# Designing a minibinder for PadR

The target is a PadR family transcriptional regulator from *Sphaerisporangium*.

Target sequence: MTSSHDPQLLKGVLSLLLLRLLAERESYGYEVVQRLHETGFVDVLEGTVYPALARLEREGRLATRLVPSPSGPARKYYRLTPDGHRYLRTATDTWNRHVDGVNAVLRRPLPNDPEGTPT

Starting binder sequence: DDDDDEDDEEKFLKLWQKYYKKFEKAKNDLNGLKKLLKELEKEAKETDDEEEKDAAKLMITILSDRIAFYEEEKKQ

Co-folded model of the target and the binder:
Amino acid sequence: MTSSHDPQLLKGVLSLLLLRLLAERESYGYEVVQRLHETGFVDVLEGTVYPALARLEREGRLATRLVPSPSGPARKYYRLTPDGHRYLRTATDTWNRHVDGVNAVLRRPLPNDPEGTPT
Amino acid sequence: DDDDDEDDEEKFLKLWQKYYKKFEKAKNDLNGLKKLLKELEKEAKETDDEEEKDAAKLMITILSDRIAFYEEEKKQ
Repeated sequence: MTSSHDPQLLKGVLSLLLLRLLAERESYGYEVVQRLHETGFVDVLEGTVYPALARLEREGRLATRLVPSPSGPARKYYRLTPDGHRYLRTATDTWNRHVDGVNAVLRRPLPNDPEGTPT
Repeated sequence: DDDDDEDDEEKFLKLWQKYYKKFEKAKNDLNGLKKLLKELEKEAKETDDEEEKDAAKLMITILSDRIAFYEEEKKQ
């Protein structure tokens, strides 16, 4: 797992990002990786994304179907199940509340170290 | 309950890393990807090890997607 950020933070958001992208449009795994890169998560690898998709399928949040390809092997497309949509909504709300709370704390000046430090 | 889940996950991860390294070496070589796909389809079919089957099937998904992408998008 690699990113320009703490691996723990990426681990916490990867599933949410995958579910959001797939809720907007069903896709196959390589397309999902490309879509993540287009949004700025350029360090996220196929080796990280595909196991996460498989986990979401195993957990019942994604369903799959095989789609024939004209000259290659079939591709596995992912879409959200009803439970996946419910989870995405709840997880998005939880994330936003946590971000707001964390930022409210982090934006306060430090009594010991605020001097000359941009925040 | 046939296996310890912790042992199965560790085995899966080792197999996944092995297959992923093969993919990384071949990912820009369409013929190499096709050879690896055939190899893994055979291994997934022949193995009685569920973790090996799962890792191979997941890598087959990556290989299938990349091969289909190259054939549709065409990098002439």

Every structure and binding outcome here comes from prediction, and nothing has been measured.

## Candidate 1

Q: Do the binder mutations F23→M, R66→Q and E72→D raise predicted binding?

A: They don't; they lower it sharply. In binder helix 3, R66 lies against target Y30 and forms a salt bridge with target E46, which neutral glutamine only grazes. D72 gains bonds to target S71 and R75, apparently too little compensation, while M23 makes no lasting contact. The starting binder remains the parent sequence.

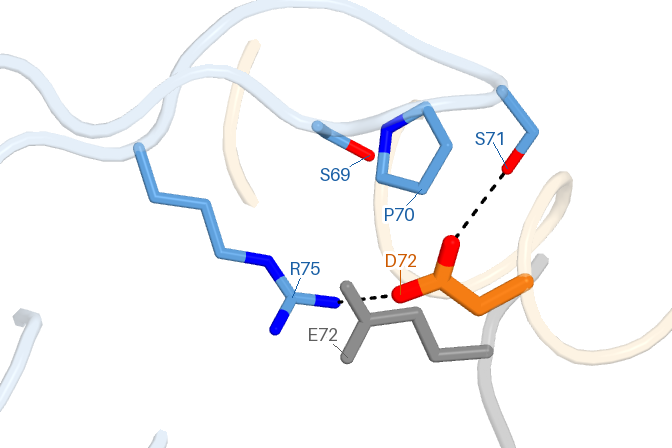
Binder E72→D, with the old side chain gray, the new one orange, and target S69, P70, S71 and R75 blue. These views use one predicted model apiece and draw its polar contacts as dashes; the text goes by what most predictions agree on, which may be fewer bonds.

## Candidate 2

Q: Do Y20→T, L58→A and R66→N undermine the parent sequence's modelled binding?

A: Yes, severely. No reliable placement emerges, so the new contacts are unknown. All three side chains shrink, plausibly withdrawing support from target Y30, E46, G47, Y50 and P51.

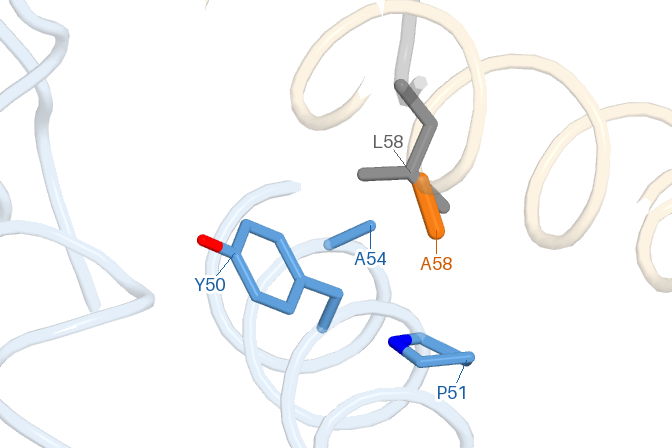
Binder L58→A with target Y50, P51 and A54.

## Candidate 3

Q: If D65→N and F69→M are made, does predicted binding suffer?

A: Yes, greatly. Binder D65 hydrogen-bonds to target Y50 and the G29 backbone, whereas asparagine merely rests against target R75. M69 still meets target Y30, so losing the carboxylate, a good hydrogen-bond acceptor, is the likelier cause.

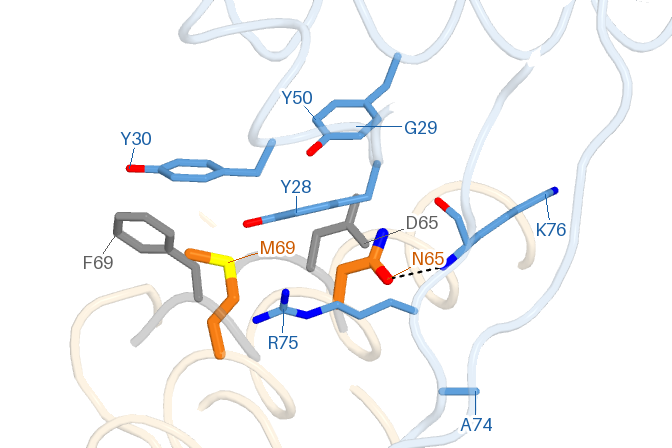
Binder D65→N and F69→M with target Y28, G29, Y30, Y50 and R75.

## Candidate 4

Q: Do W16→Q, I62→V and A68→I raise computed binding?

A: No, they lower it. In binder helix 1, W16 covers target G47 and P51 and hydrogen-bonds to the G47 backbone. Glutamine only brushes P51, and binder Y20 loses its own bond to G47. Wider contacts from V62 and I68 seem unable to compensate.

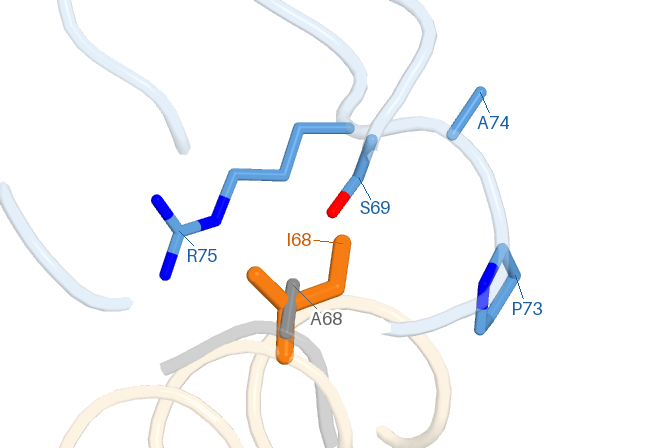
Binder A68→I with target S69, P73, A74 and R75.

## Candidate 5

Q: Do W16→D, Y20→F and F69→Y undermine what the parent sequence does well?

A: Yes, predicted binding weakens. Binder positions 16 and 20 both lose their hold around target G47, while Y69 preserves contact with target Y30. That points toward the helix 1 mutations.

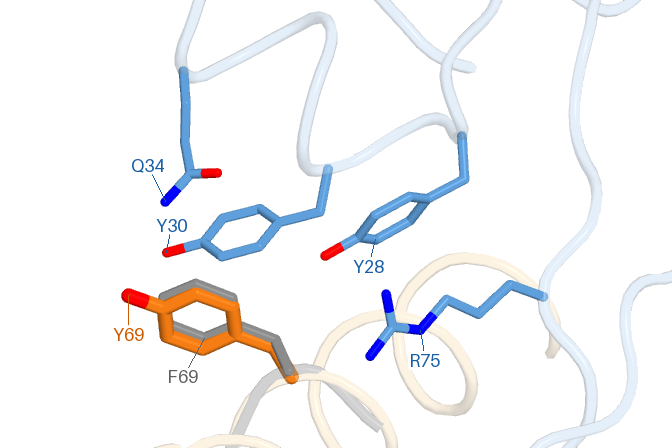
Binder F69→Y with target Y28, Y30, Q34 and R75.

## Candidate 6

Q: With L13→M and D54→E, does modelled binding suffer?

A: No, it improves, and both mutations enter the parent sequence. Neither original residue steadily touches the target. Now flexible M13 skims target P51, and binder I62 reaches target E46, while E54 still has no stable partner. These small changes do not clearly explain the gain.

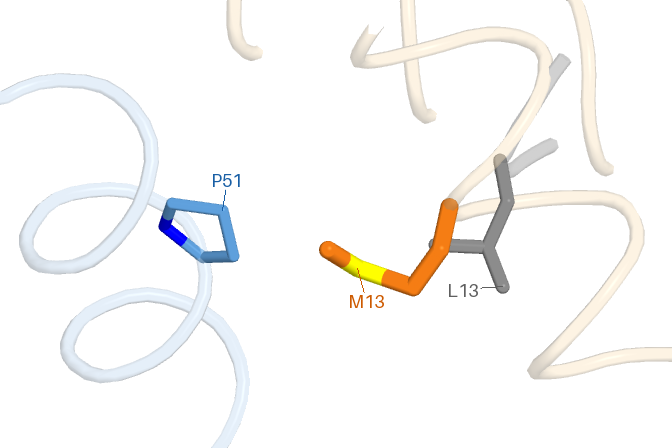
Binder L13→M with target P51.

## Candidate 7

Q: Do D65→N, R66→Y and F69→W raise predicted binding?

A: They don't; it falls steeply, with no dependable binding pose. All three original residues engage target Y30, and R66 also pairs with target E46. Removing their charges while adding bulky rings may disrupt this patch.

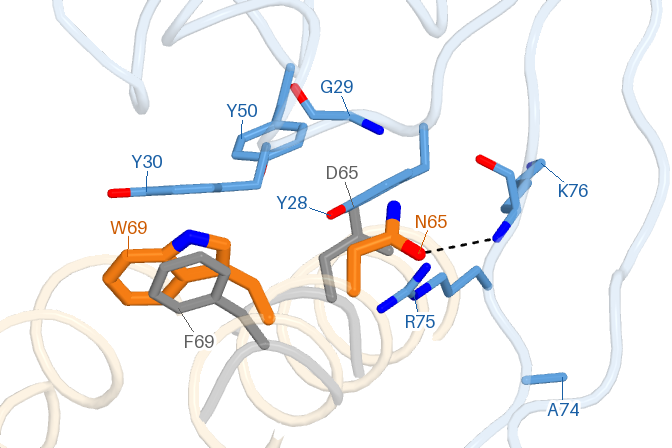
Binder D65→N and F69→W with target Y28, G29, Y30 and Y50.

## Candidate 8

Q: Do W16→R, S64→L and D65→S undermine the parent sequence's computed binding?

A: Yes, badly, and the binder shifts. Arginine loses tryptophan's contacts with target G47, Y50 and P51. S65 still hydrogen-bonds to target Y50 and the Y30 backbone but misses G29, while L64 stays against target P73. The lost ring and carboxylate are both plausible causes.

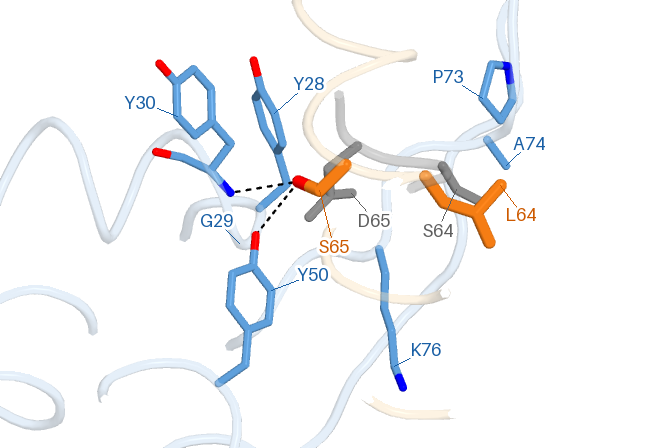
Binder D65→S and S64→L with target G29, Y30, Y50 and P73.

## Candidate 9

Q: If Y20→A, I62→H and E72→K are made, does predicted binding suffer?

A: Yes, heavily. Alanine gives up tyrosine's contacts with target E46 and G47, and K72 finds no steady partner. H62 keeps isoleucine's neighbours and adds a hydrogen bond to target E46, which apparently cannot offset the losses.

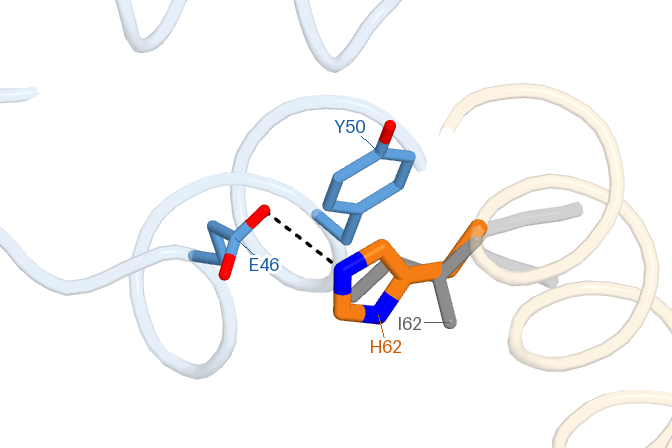
Binder I62→H with target E46 and Y50.

## Candidate 10

Q: Do F23→R and D65→V raise modelled binding?

A: No, they lower it drastically, leaving the binder's placement uncertain. Valine cannot reproduce aspartate's hydrogen bonds to target G29, Y30 and Y50, a likely cost. Replacing binder F23, which leans on target E46, may also contribute.

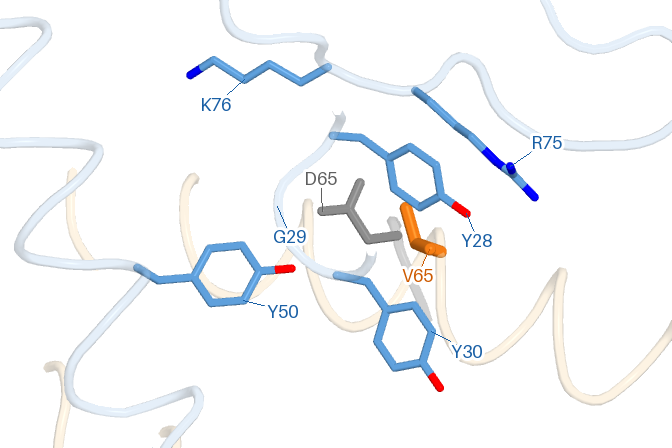
Binder D65→V with target Y28, G29, Y30 and Y50.

## Candidate 11

Q: Do E9→V and Y20→F undermine the parent sequence's predicted binding?

A: Yes, they weaken it. F20 still lies against target E46 and G47 but, lacking a hydroxyl, loses the hydrogen bond to the G47 backbone. V9 forfeits a salt bridge with target R55. Either polar contact could account for the decline.

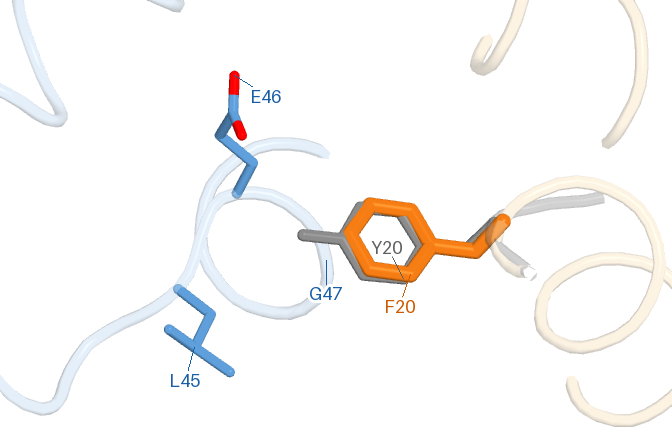
Binder Y20→F with target L45, E46 and G47.

## Candidate 12

Q: With D1→S, I62→L and E71→K, does computed binding suffer?

A: No, it improves, and all three join the parent sequence. L62 meets target E46 and Y50 as isoleucine does, K71 retains target S71 but not G72, and position 1 stays off the interface. Leucine's different branching may fit better, but the contacts leave the gain unexplained.

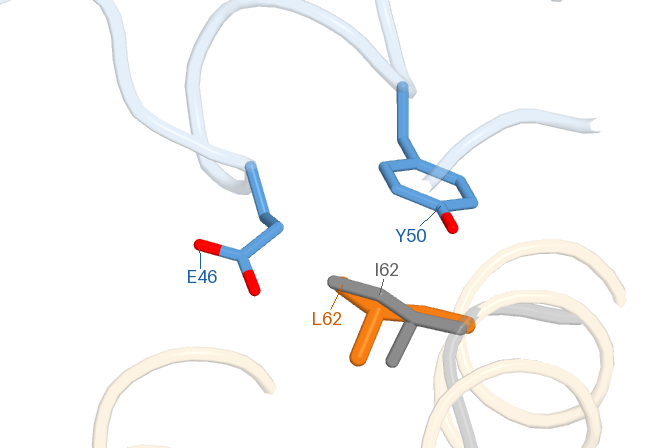
Binder I62→L with target E46 and Y50.

## Candidate 13

Q: Do Y20→G, D65→Y and A68→Y raise predicted binding?

A: They don't; it plunges. The new tyrosines spread over the target loop around P73, but the binder shifts and position 65 loses its hydrogen bond to target Y50. G20 disengages, and binder W16 loses its bond to target G47. The new contacts seem a poor trade for these anchors.

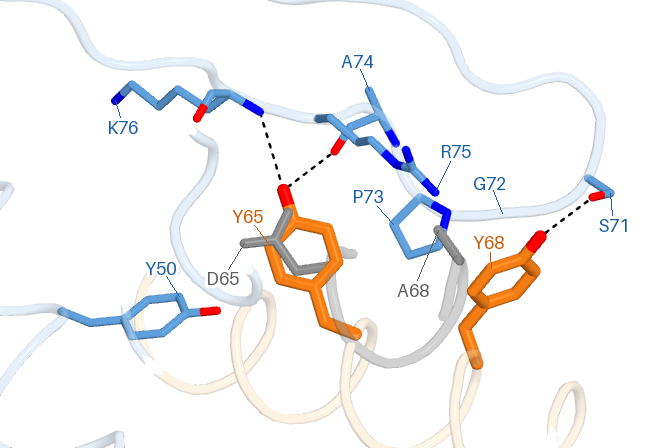
Binder D65→Y and A68→Y with target Y50, S71, P73, A74 and K76.

## Candidate 14

Q: Do E9→A, L58→F and E72→D undermine the parent sequence's modelled binding?

A: Yes, by a wide margin. Binder L58 nestles among target Y50, P51 and A54; phenylalanine keeps only A54, suggesting that the ring fits poorly. A9 also loses a salt bridge to target R58, whereas D72 preserves the pairing with target R75.

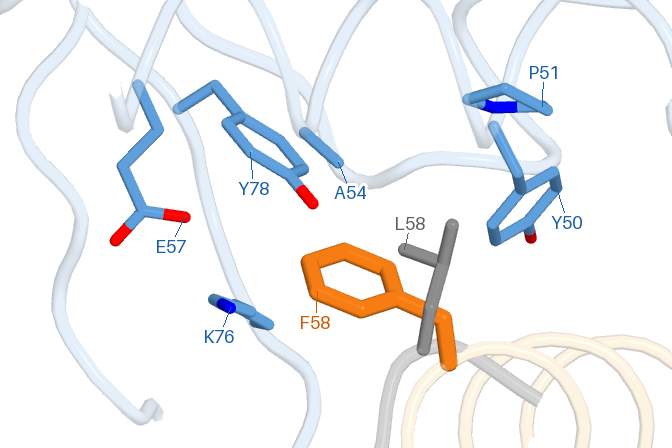
Binder L58→F with target Y50, P51 and A54.

## Candidate 15

Q: If S64→A and A68→F are made, does predicted binding suffer?

A: No, it holds about steady, and the parent sequence is unchanged. A64 remains against target P73, and F68 reaches target Y28 as well as R75. Binder R66 and E72 lose their salt bridges to target E46 and R75, perhaps cancelling that gain.

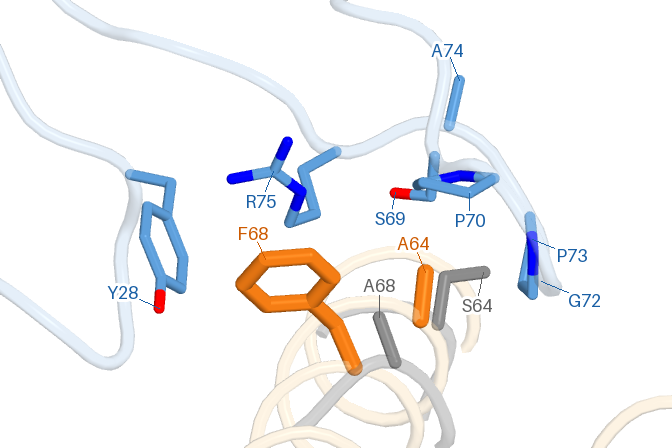
Binder A68→F and S64→A with target Y28, P73 and R75.

## Candidate 16

Q: Do S64→A, A68→F and F69→E undermine the parent sequence's computed binding?

A: No, they build on it, and all three are kept. Only F69→E distinguishes this from candidate 15, so it earns the credit in this background. Glutamate retains contact with target Y30 and adds a hydrogen bond to target Y28, a likely source of the gain. Binder Y20 and K27 also form new polar contacts with target E46.

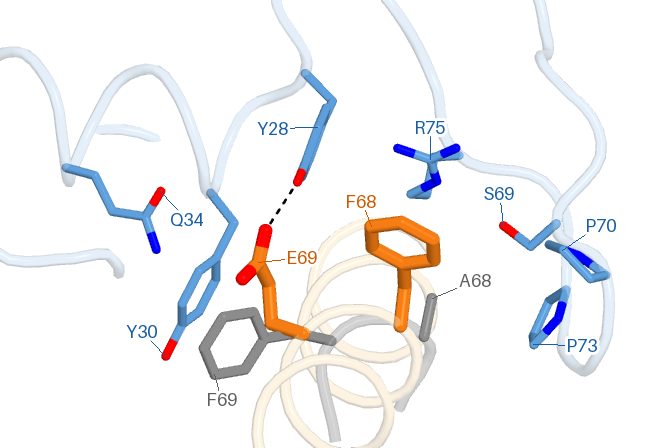
Binder A68→F and F69→E with target Y28, Y30 and R75.

## The final design

Candidate 16 is the overall best, with far better predicted binding than the start. It carries D1→S, L13→M, D54→E, I62→L, S64→A, A68→F, F69→E and E71→K.

Final binder sequence: SDDDDEDDEEKFMKLWQKYYKKFEKAKNDLNGLKKLLKELEKEAKETDDEEEKEAAKLMITLLADRIFEYKEEKKQ

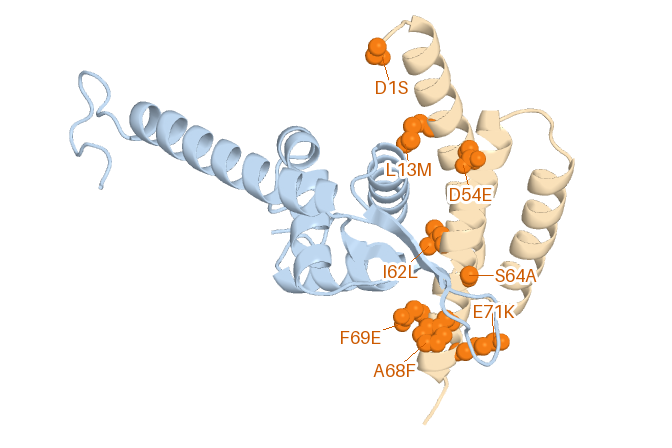
The final complex, with the target pale blue, the binder pale orange and side chains that differ from the start as orange spheres.

## What this target wants

On binder helix 1, the predictions favor W16 and Y20, aromatic residues that both cover target G47 and hydrogen-bond to its backbone. Acidic E9 complements target R55 and R58, and M13 sits beside target P51.

On binder helix 3, they favor leucines at 58 and 62 around target Y50, and R66 against target Y30. Carboxylates suit positions 65 and 69: D65 bonds to target Y50 and the G29 backbone, and E69 to target Y28. Binder A64 and F68 are tolerated near target P73 and R75, without a clear benefit as a pair.

The predictions argue against replacing binder D65, since every candidate that does so fares far worse. They also disfavor replacing W16, Y20 or R66, shrinking or enlarging L58, and removing the charge at position 9. Because these mutations come in groups, each individual preference remains an inference.